Minibinder design against a bacterial DUF433 domain-containing protein

The target is a bacterial DUF433 domain-containing protein: MELSHIPHEQSIIHKTPGICGGYACIRNTRIPVWTLVALRKQGATEQELLKNYPDLSLDDLTTVWGYYYNNKSEIDRAITEMDN

The starting design is a 93-residue minibinder: DDGPFARLGRRDGRPVLVFSDADPAPNLSPQQQALLRRLKRKLRRLARRLEAARSDAERAAIVQEARANLKRMLGVFPDSRVIARSIAAVARQ

Backbone model:
Amino acid sequence: MELSHIPHEQSIIHKTPGICGGYACIRNTRIPVWTLVALRKQGATEQELLKNYPDLSLDDLTTVWGYYYNNKSEIDRAITEMDN
Amino acid sequence: DDGPFARLGRRDGRPVLVFSDADPAPNLSPQQQALLRRLKRKLRRLARRLEAARSDAERAAIVQEARANLKRMLGVFPDSRVIARSIAAVARQ
């Protein structure tokens, strides 16, 4: 049933106090969603991301993009906080 | 060589942020380097706010902000011993 379907990315994106400043991270890595989104916005390709973060898979990146689209204000705010 | 690039020191009995010339960004992509530069600029602004703070509560909050900012830098380059040591060197009082 579509109304009860929870996006898969919500179950594997973790916010852990003391890790990554508490920002959402993919699985149990120390790689935050905001970082991958910011790098992508700056022109990094998926292949470049996988090379620079070899612990990630393409499925991980797909999960990260899904999380971003469902949590855009959270992630956009994390990105803009760098400039405050 | 692998010492922290940022640490918590004291000047006249007050906490201050002290920076070294260690730069944790060799061989990072241009995009990673750009993110780290933005985060380093924020850390420098936090250092100025710490110097200007007027209460111990305000100083403690700024130190926690600086630690959080360093943890964000570690998110850009998780394998950095320099960043990890900076987080430890800007310890809670």

All structures and binding effects here are computed predictions, not measurements.

The first design carries R38L in binder helix 1, where R38 rests against target M82 and forms a salt bridge with target D83. It is predicted to engage the target far less tightly than the starting design, which stays the parent. The variant has no reliable docking position. Leucine cannot pair with aspartate, so the lost salt bridge is a likely cause.

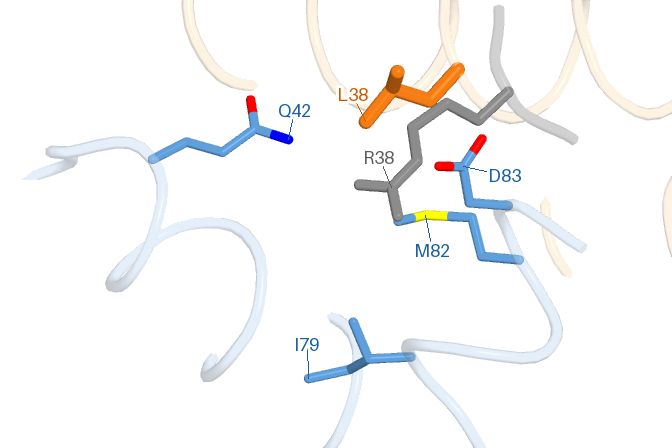
R38L, with the old side chain in gray, the new one in orange, and target Q42, I79, M82 and D83 in blue. Each close-up shows one of several predicted models, with close polar atoms joined by dashes; the discussion ignores those that don't recur across predictions.

K42Y replaces a helix 1 lysine that hydrogen-bonds to the backbone of target E81 and touches target M82. Against the parent, predicted binding is far worse. No dependable complex emerges, perhaps because a rigid ring cannot reproduce lysine's flexible reach to the backbone.

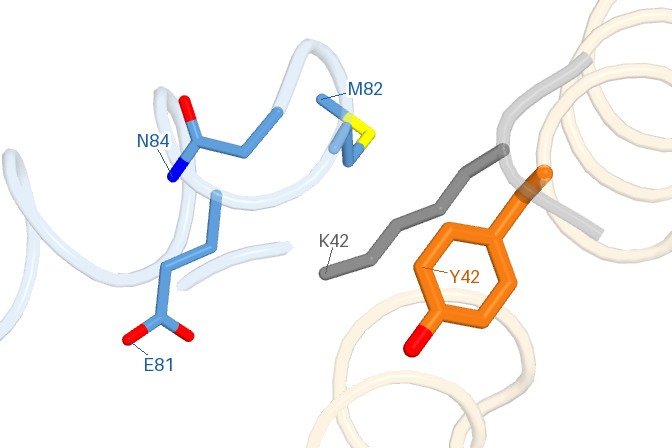
K42Y, overlaid on the parent's pose, with target E81, M82 and N84.

K71E reverses a charge in helix 2, where K71 only grazes target G18, C20 and G21. The variant is predicted to bind better and becomes the parent. E71 settles against target C20 and G21 and hydrogen-bonds to the C20 backbone. A carboxylate can accept a bond from a backbone amide, as lysine cannot, which may explain the gain.

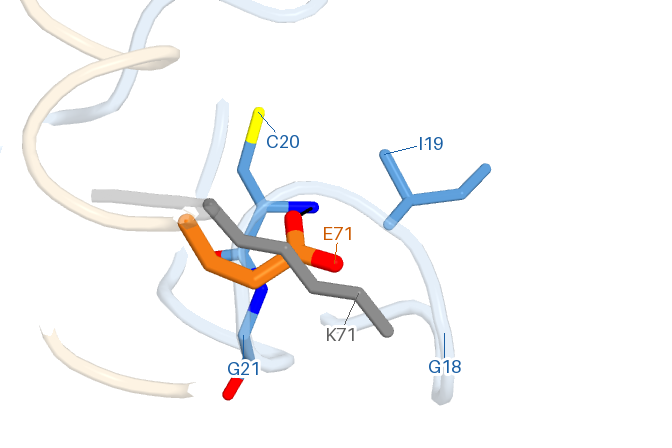
K71E beside target G18, I19, C20 and G21.

R81E changes a helix 3 arginine that makes no lasting contact with the target. In the model it looks like neither a better nor a worse binder than the parent, and it is not kept. The glutamate also stays clear of the target, so its charge probably matters little.

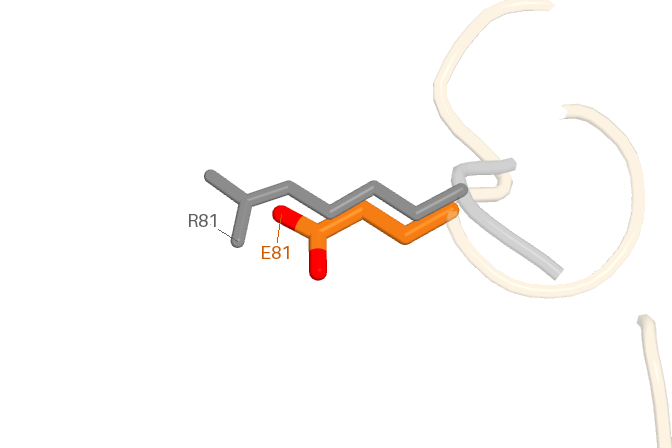
R81E, with no target residue close enough to draw.

Q31R+Q32T alters two neighbors in helix 1. Binder Q31 lies against target Q42 and A44, bonding to Q42 through its own backbone, while binder Q32 touches target L39 and N52 and hydrogen-bonds to Y53. The variant is expected to show weaker binding than the parent. R31 gains a salt bridge with target E48, but T32 only brushes target L39 and N52 and loses the Y53 bond. That loss may outweigh the gain, though the mutations are not tested separately.

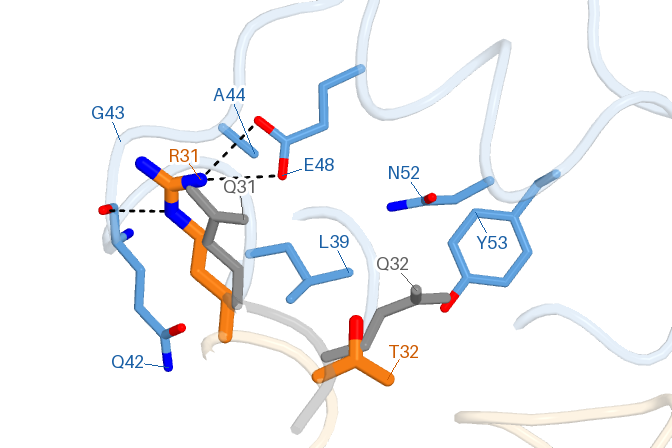
Q31R+Q32T with target L39, Q42, E48, N52 and Y53.

A84R replaces a helix 3 alanine that has no regular partner on the target. This binder is predicted to engage the target about as tightly as the parent does, and the parent stays. Even the longer arginine finds no stable contact, which is consistent with the lack of change.

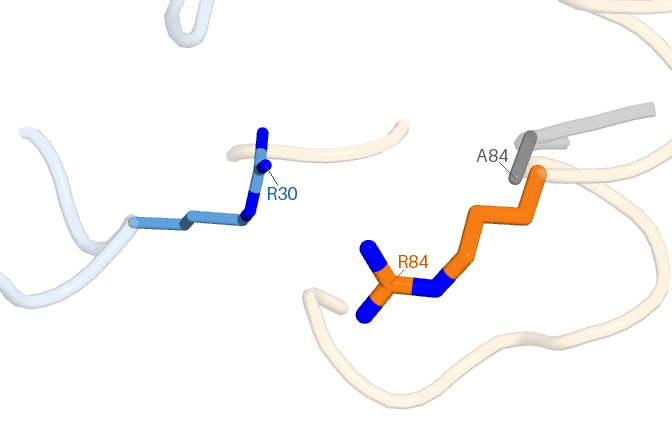
A84R with target R30.

L35H+R72K changes helices 1 and 2. Binder L35 sits among target A38, L39, Q42 and M82, and binder R72 lies against target Y23 and W34 while hydrogen-bonding to the A78 backbone. Relative to the parent, computed binding is far worse. The binder cannot be placed with confidence. A polar ring in a mostly hydrophobic site could be responsible, as could the shorter reach of lysine.

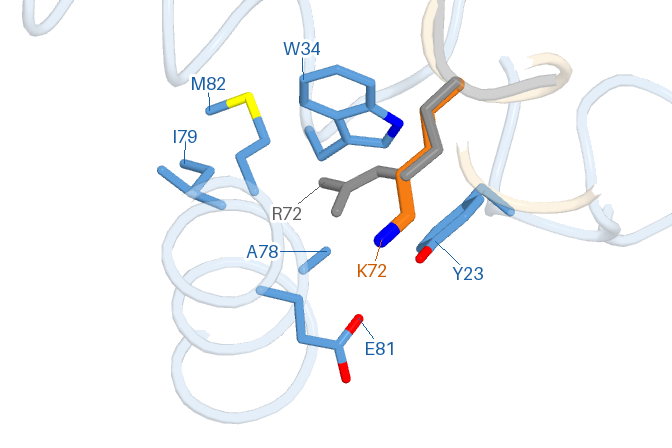
R72K from L35H+R72K, overlaid on the parent's pose, with target Y23, W34, A78 and E81.

L35F+E71A replaces the same leucine, along with the glutamate that contacts target C20 and G21. By prediction, the variant binds far worse than the parent. Its docking is also uncertain. Phenylalanine may crowd the leucine's site, and alanine cannot make the side-chain bond to target C20, but the two effects cannot be told apart.

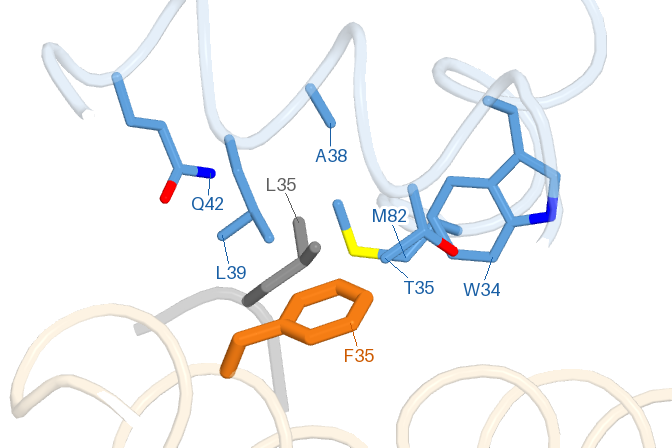
L35F from L35F+E71A, with target W34, A38, L39, Q42 and M82.

L39F enlarges a helix 1 leucine that touches target M82. The modelled variant looks like a worse binder than the parent. F39 reaches target W34 as well as M82, and binder K42 and R72 add contacts, but binder Q31 loses its backbone bond to target Q42. The ring may shift the helix enough to cost more than it adds.

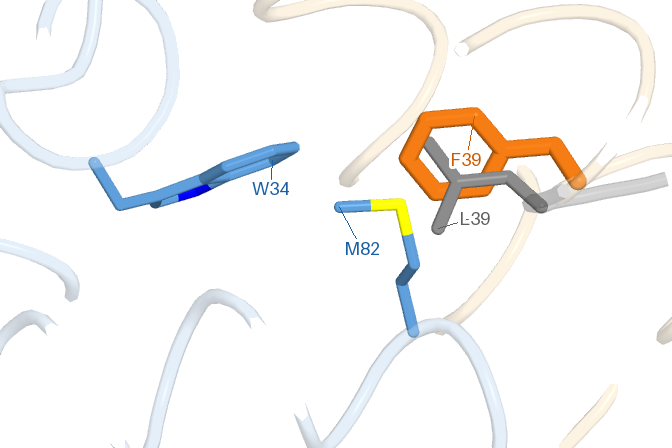
L39F with target W34 and M82.

Q31H+R72M replaces the glutamine beside target Q42 and A44 and the arginine that meets target Y23, W34 and A78. The variant is expected to show stronger binding than the parent, and both mutations are carried forward. H31 keeps the backbone bond to target Q42, adds a side-chain bond to it and reaches G43. M72 gives up the A78 bond but still covers target Y23 and W34, and the backbone of binder G75 now bonds to target T35. Either histidine's closer fit or methionine's suitability for aromatic surfaces could account for the gain.

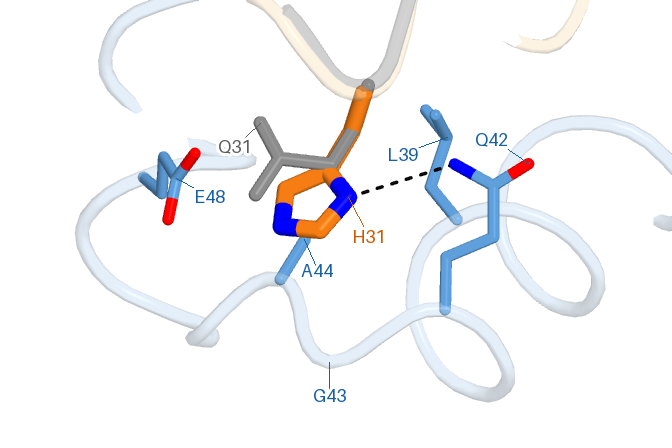
Q31H from Q31H+R72M, with target Q42, G43 and A44.

H31A removes the ring that bonds to target Q42 and lies along G43 and A44. This binder is predicted to engage the target less tightly than the parent does. A31 retains only the backbone bond to Q42, suggesting that the histidine side chain itself contributes.

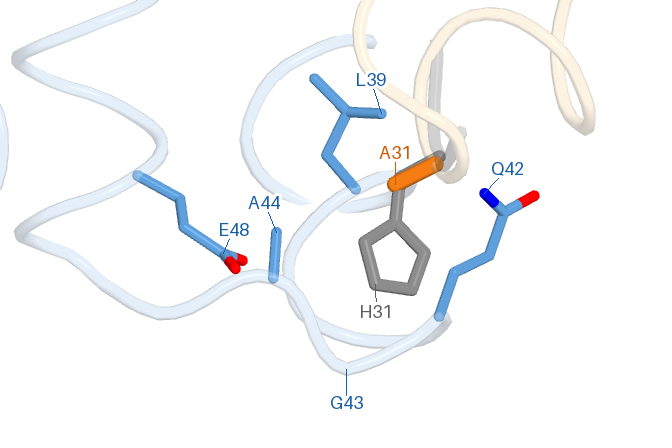
H31A with target L39, Q42, G43, A44 and E48.

H31A+A84R pairs the same truncation beside target Q42 with a change at the noncontacting helix 3 alanine. Compared with the parent, predicted binding is worse. A31 only skims target L39 and Q42, and R84 comes near the like-charged target R30. Repulsion is possible, but the earlier single mutations point to the missing histidine as the main cost.

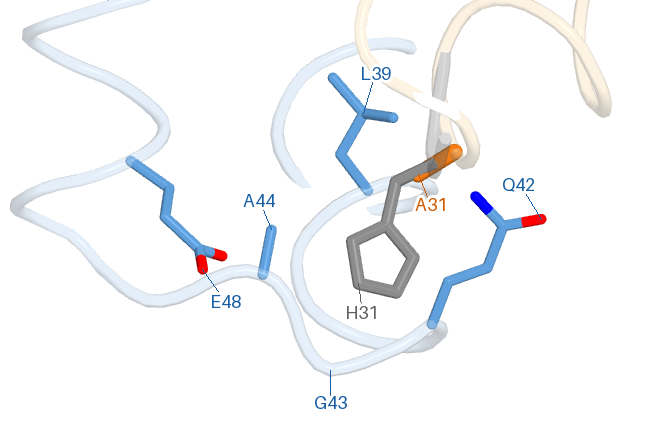
H31A from H31A+A84R, with target L39, Q42, G43 and A44.

P78Y replaces a proline in the loop after helix 2 that leans on target R30. The variant binds far worse than the parent in the prediction. Y78 hydrogen-bonds to target D55, and binder R45 and E71 gain bonds to the target backbone, but binder G75 loses its bond to target T35. Proline's rigidity may help hold the end of helix 2 in place.

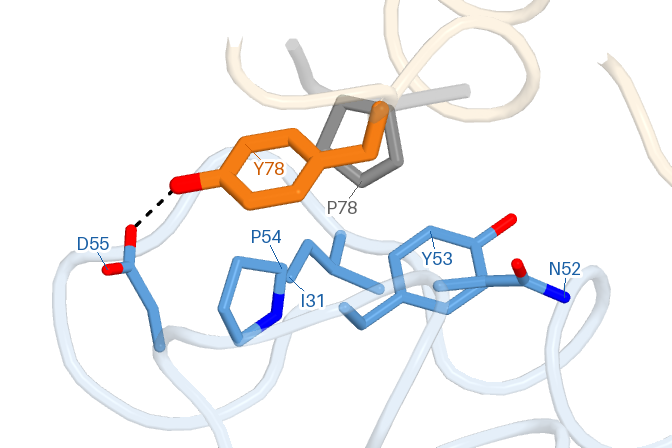
P78Y, with the parent overlaid on the variant's pose, near target Y53, P54 and D55.

Q32K+M72R changes the glutamine that bonds to target Y53 and the methionine on target Y23 and W34. In the model it looks like a far worse binder than the parent. K32 touches target L39, N52 and Y53 without the hydrogen bond, while R72 bonds to target Y23 and pairs with target E81. Arginine at binder position 72 was tolerated in earlier parents, which casts suspicion on K32, although neither mutation is isolated.

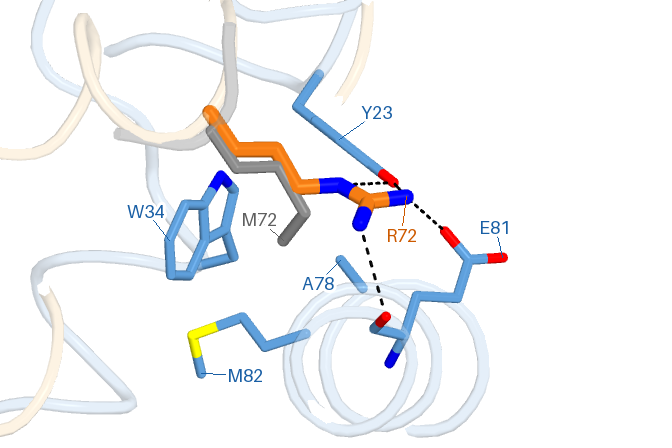
M72R from Q32K+M72R, with target Y23, W34 and E81.

V76M lengthens a helix 2 valine whose backbone hydrogen-bonds to target Y53. The variant is expected to show much weaker binding than the parent. M76 keeps that bond and meets target W34 and T35, but binder G75 loses its bond to T35 and binder P78 leaves target R30. The longer side chain may wedge this segment away.

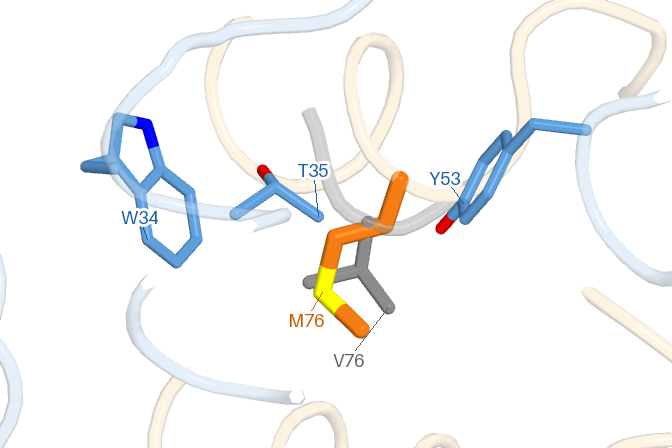
V76M with target W34, T35 and Y53.

H31A+A88E removes the histidine at target Q42, G43 and A44 and charges a helix 3 position with no persistent target contact. This binder is predicted to hold the target less tightly than the parent does. A31 keeps just its backbone bond, E88 finds no partner, and the bond from binder G75 to target T35 disappears. As with H31A alone, losing the ring is the likely cause.

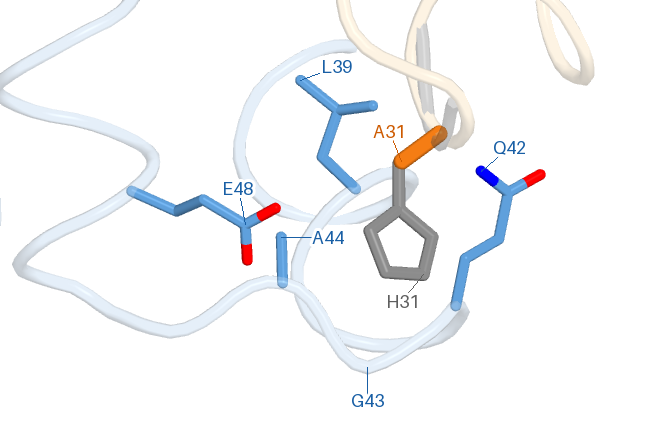
H31A from H31A+A88E, with target Q42, G43 and A44.

L28P changes a leucine in the loop before helix 1 that does not consistently touch the target. Against the parent, computed binding is better, and the mutation is kept. P28 makes no lasting contact either, although binder M72 now reaches target M82. The local contacts do not explain the gain; proline may stiffen the approach to the helix.

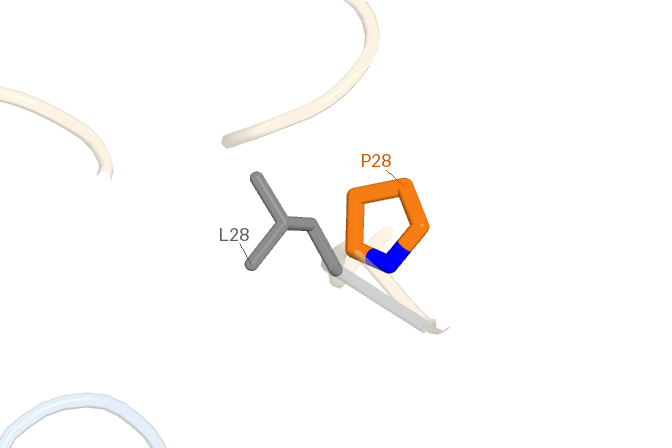
L28P, with no target residue close enough to draw.

V76M is made again on the new parent, where V76 touches target W34 and bonds to Y53 through its backbone. The variant is predicted to bind far worse. M76 keeps both interactions and adds contact with target T35, so the contacts alone do not account for the drop. Both results at this position suggest that a compact side chain fits better.

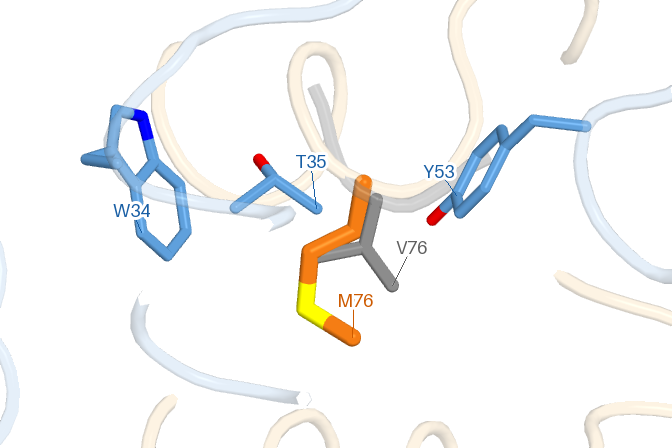
V76M in the P28 parent, with target W34, T35 and Y53.

The best design overall carries L28P+Q31H+K71E+R72M, has a confidently modelled interface and is predicted to bind far better than the start: DDGPFARLGRRDGRPVLVFSDADPAPNPSPHQQALLRRLKRKLRRLARRLEAARSDAERAAIVQEARANLEMMLGVFPDSRVIARSIAAVARQ

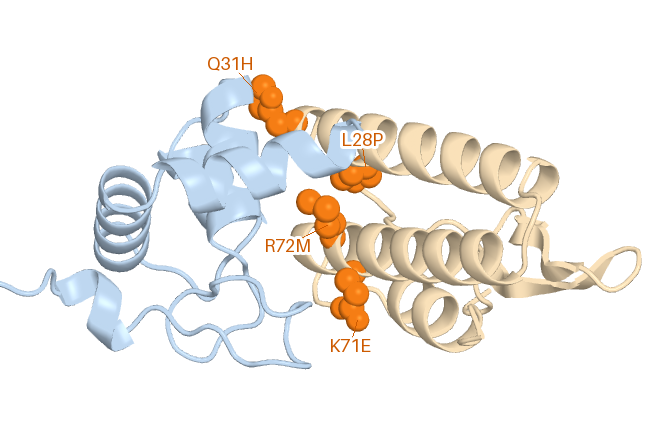
The final complex, with the target in pale blue, the binder in pale orange and the side chains that differ from the start as orange spheres.

The predictions favor an interface carried by binder helices 1 and 2. On helix 1, they favor histidine at 31 against target Q42 to A44, glutamine at 32 to bond with target Y53, and leucines at 35 and 39 around target M82. Long basic side chains suit 38 and 42, reaching target D83 and the E81 backbone. On helix 2, they favor glutamate at 71 by the target's C20–G21 loop, methionine at 72 over target Y23 and W34, and a compact valine at 76, with the backbone at 75 and 76 bonding to target T35 and Y53. Prolines suit binder loop positions 28 and 78. The preferences at 32, 35 and 72 rest only on paired mutations and are less certain.

The predictions disfavor bulkier residues at binder positions 35, 39, 76 and 78, even where these add contacts, along with uncharged replacements at 38 or 42 and alanine at 31. The charge changes tried on helix 3 offer no predicted benefit.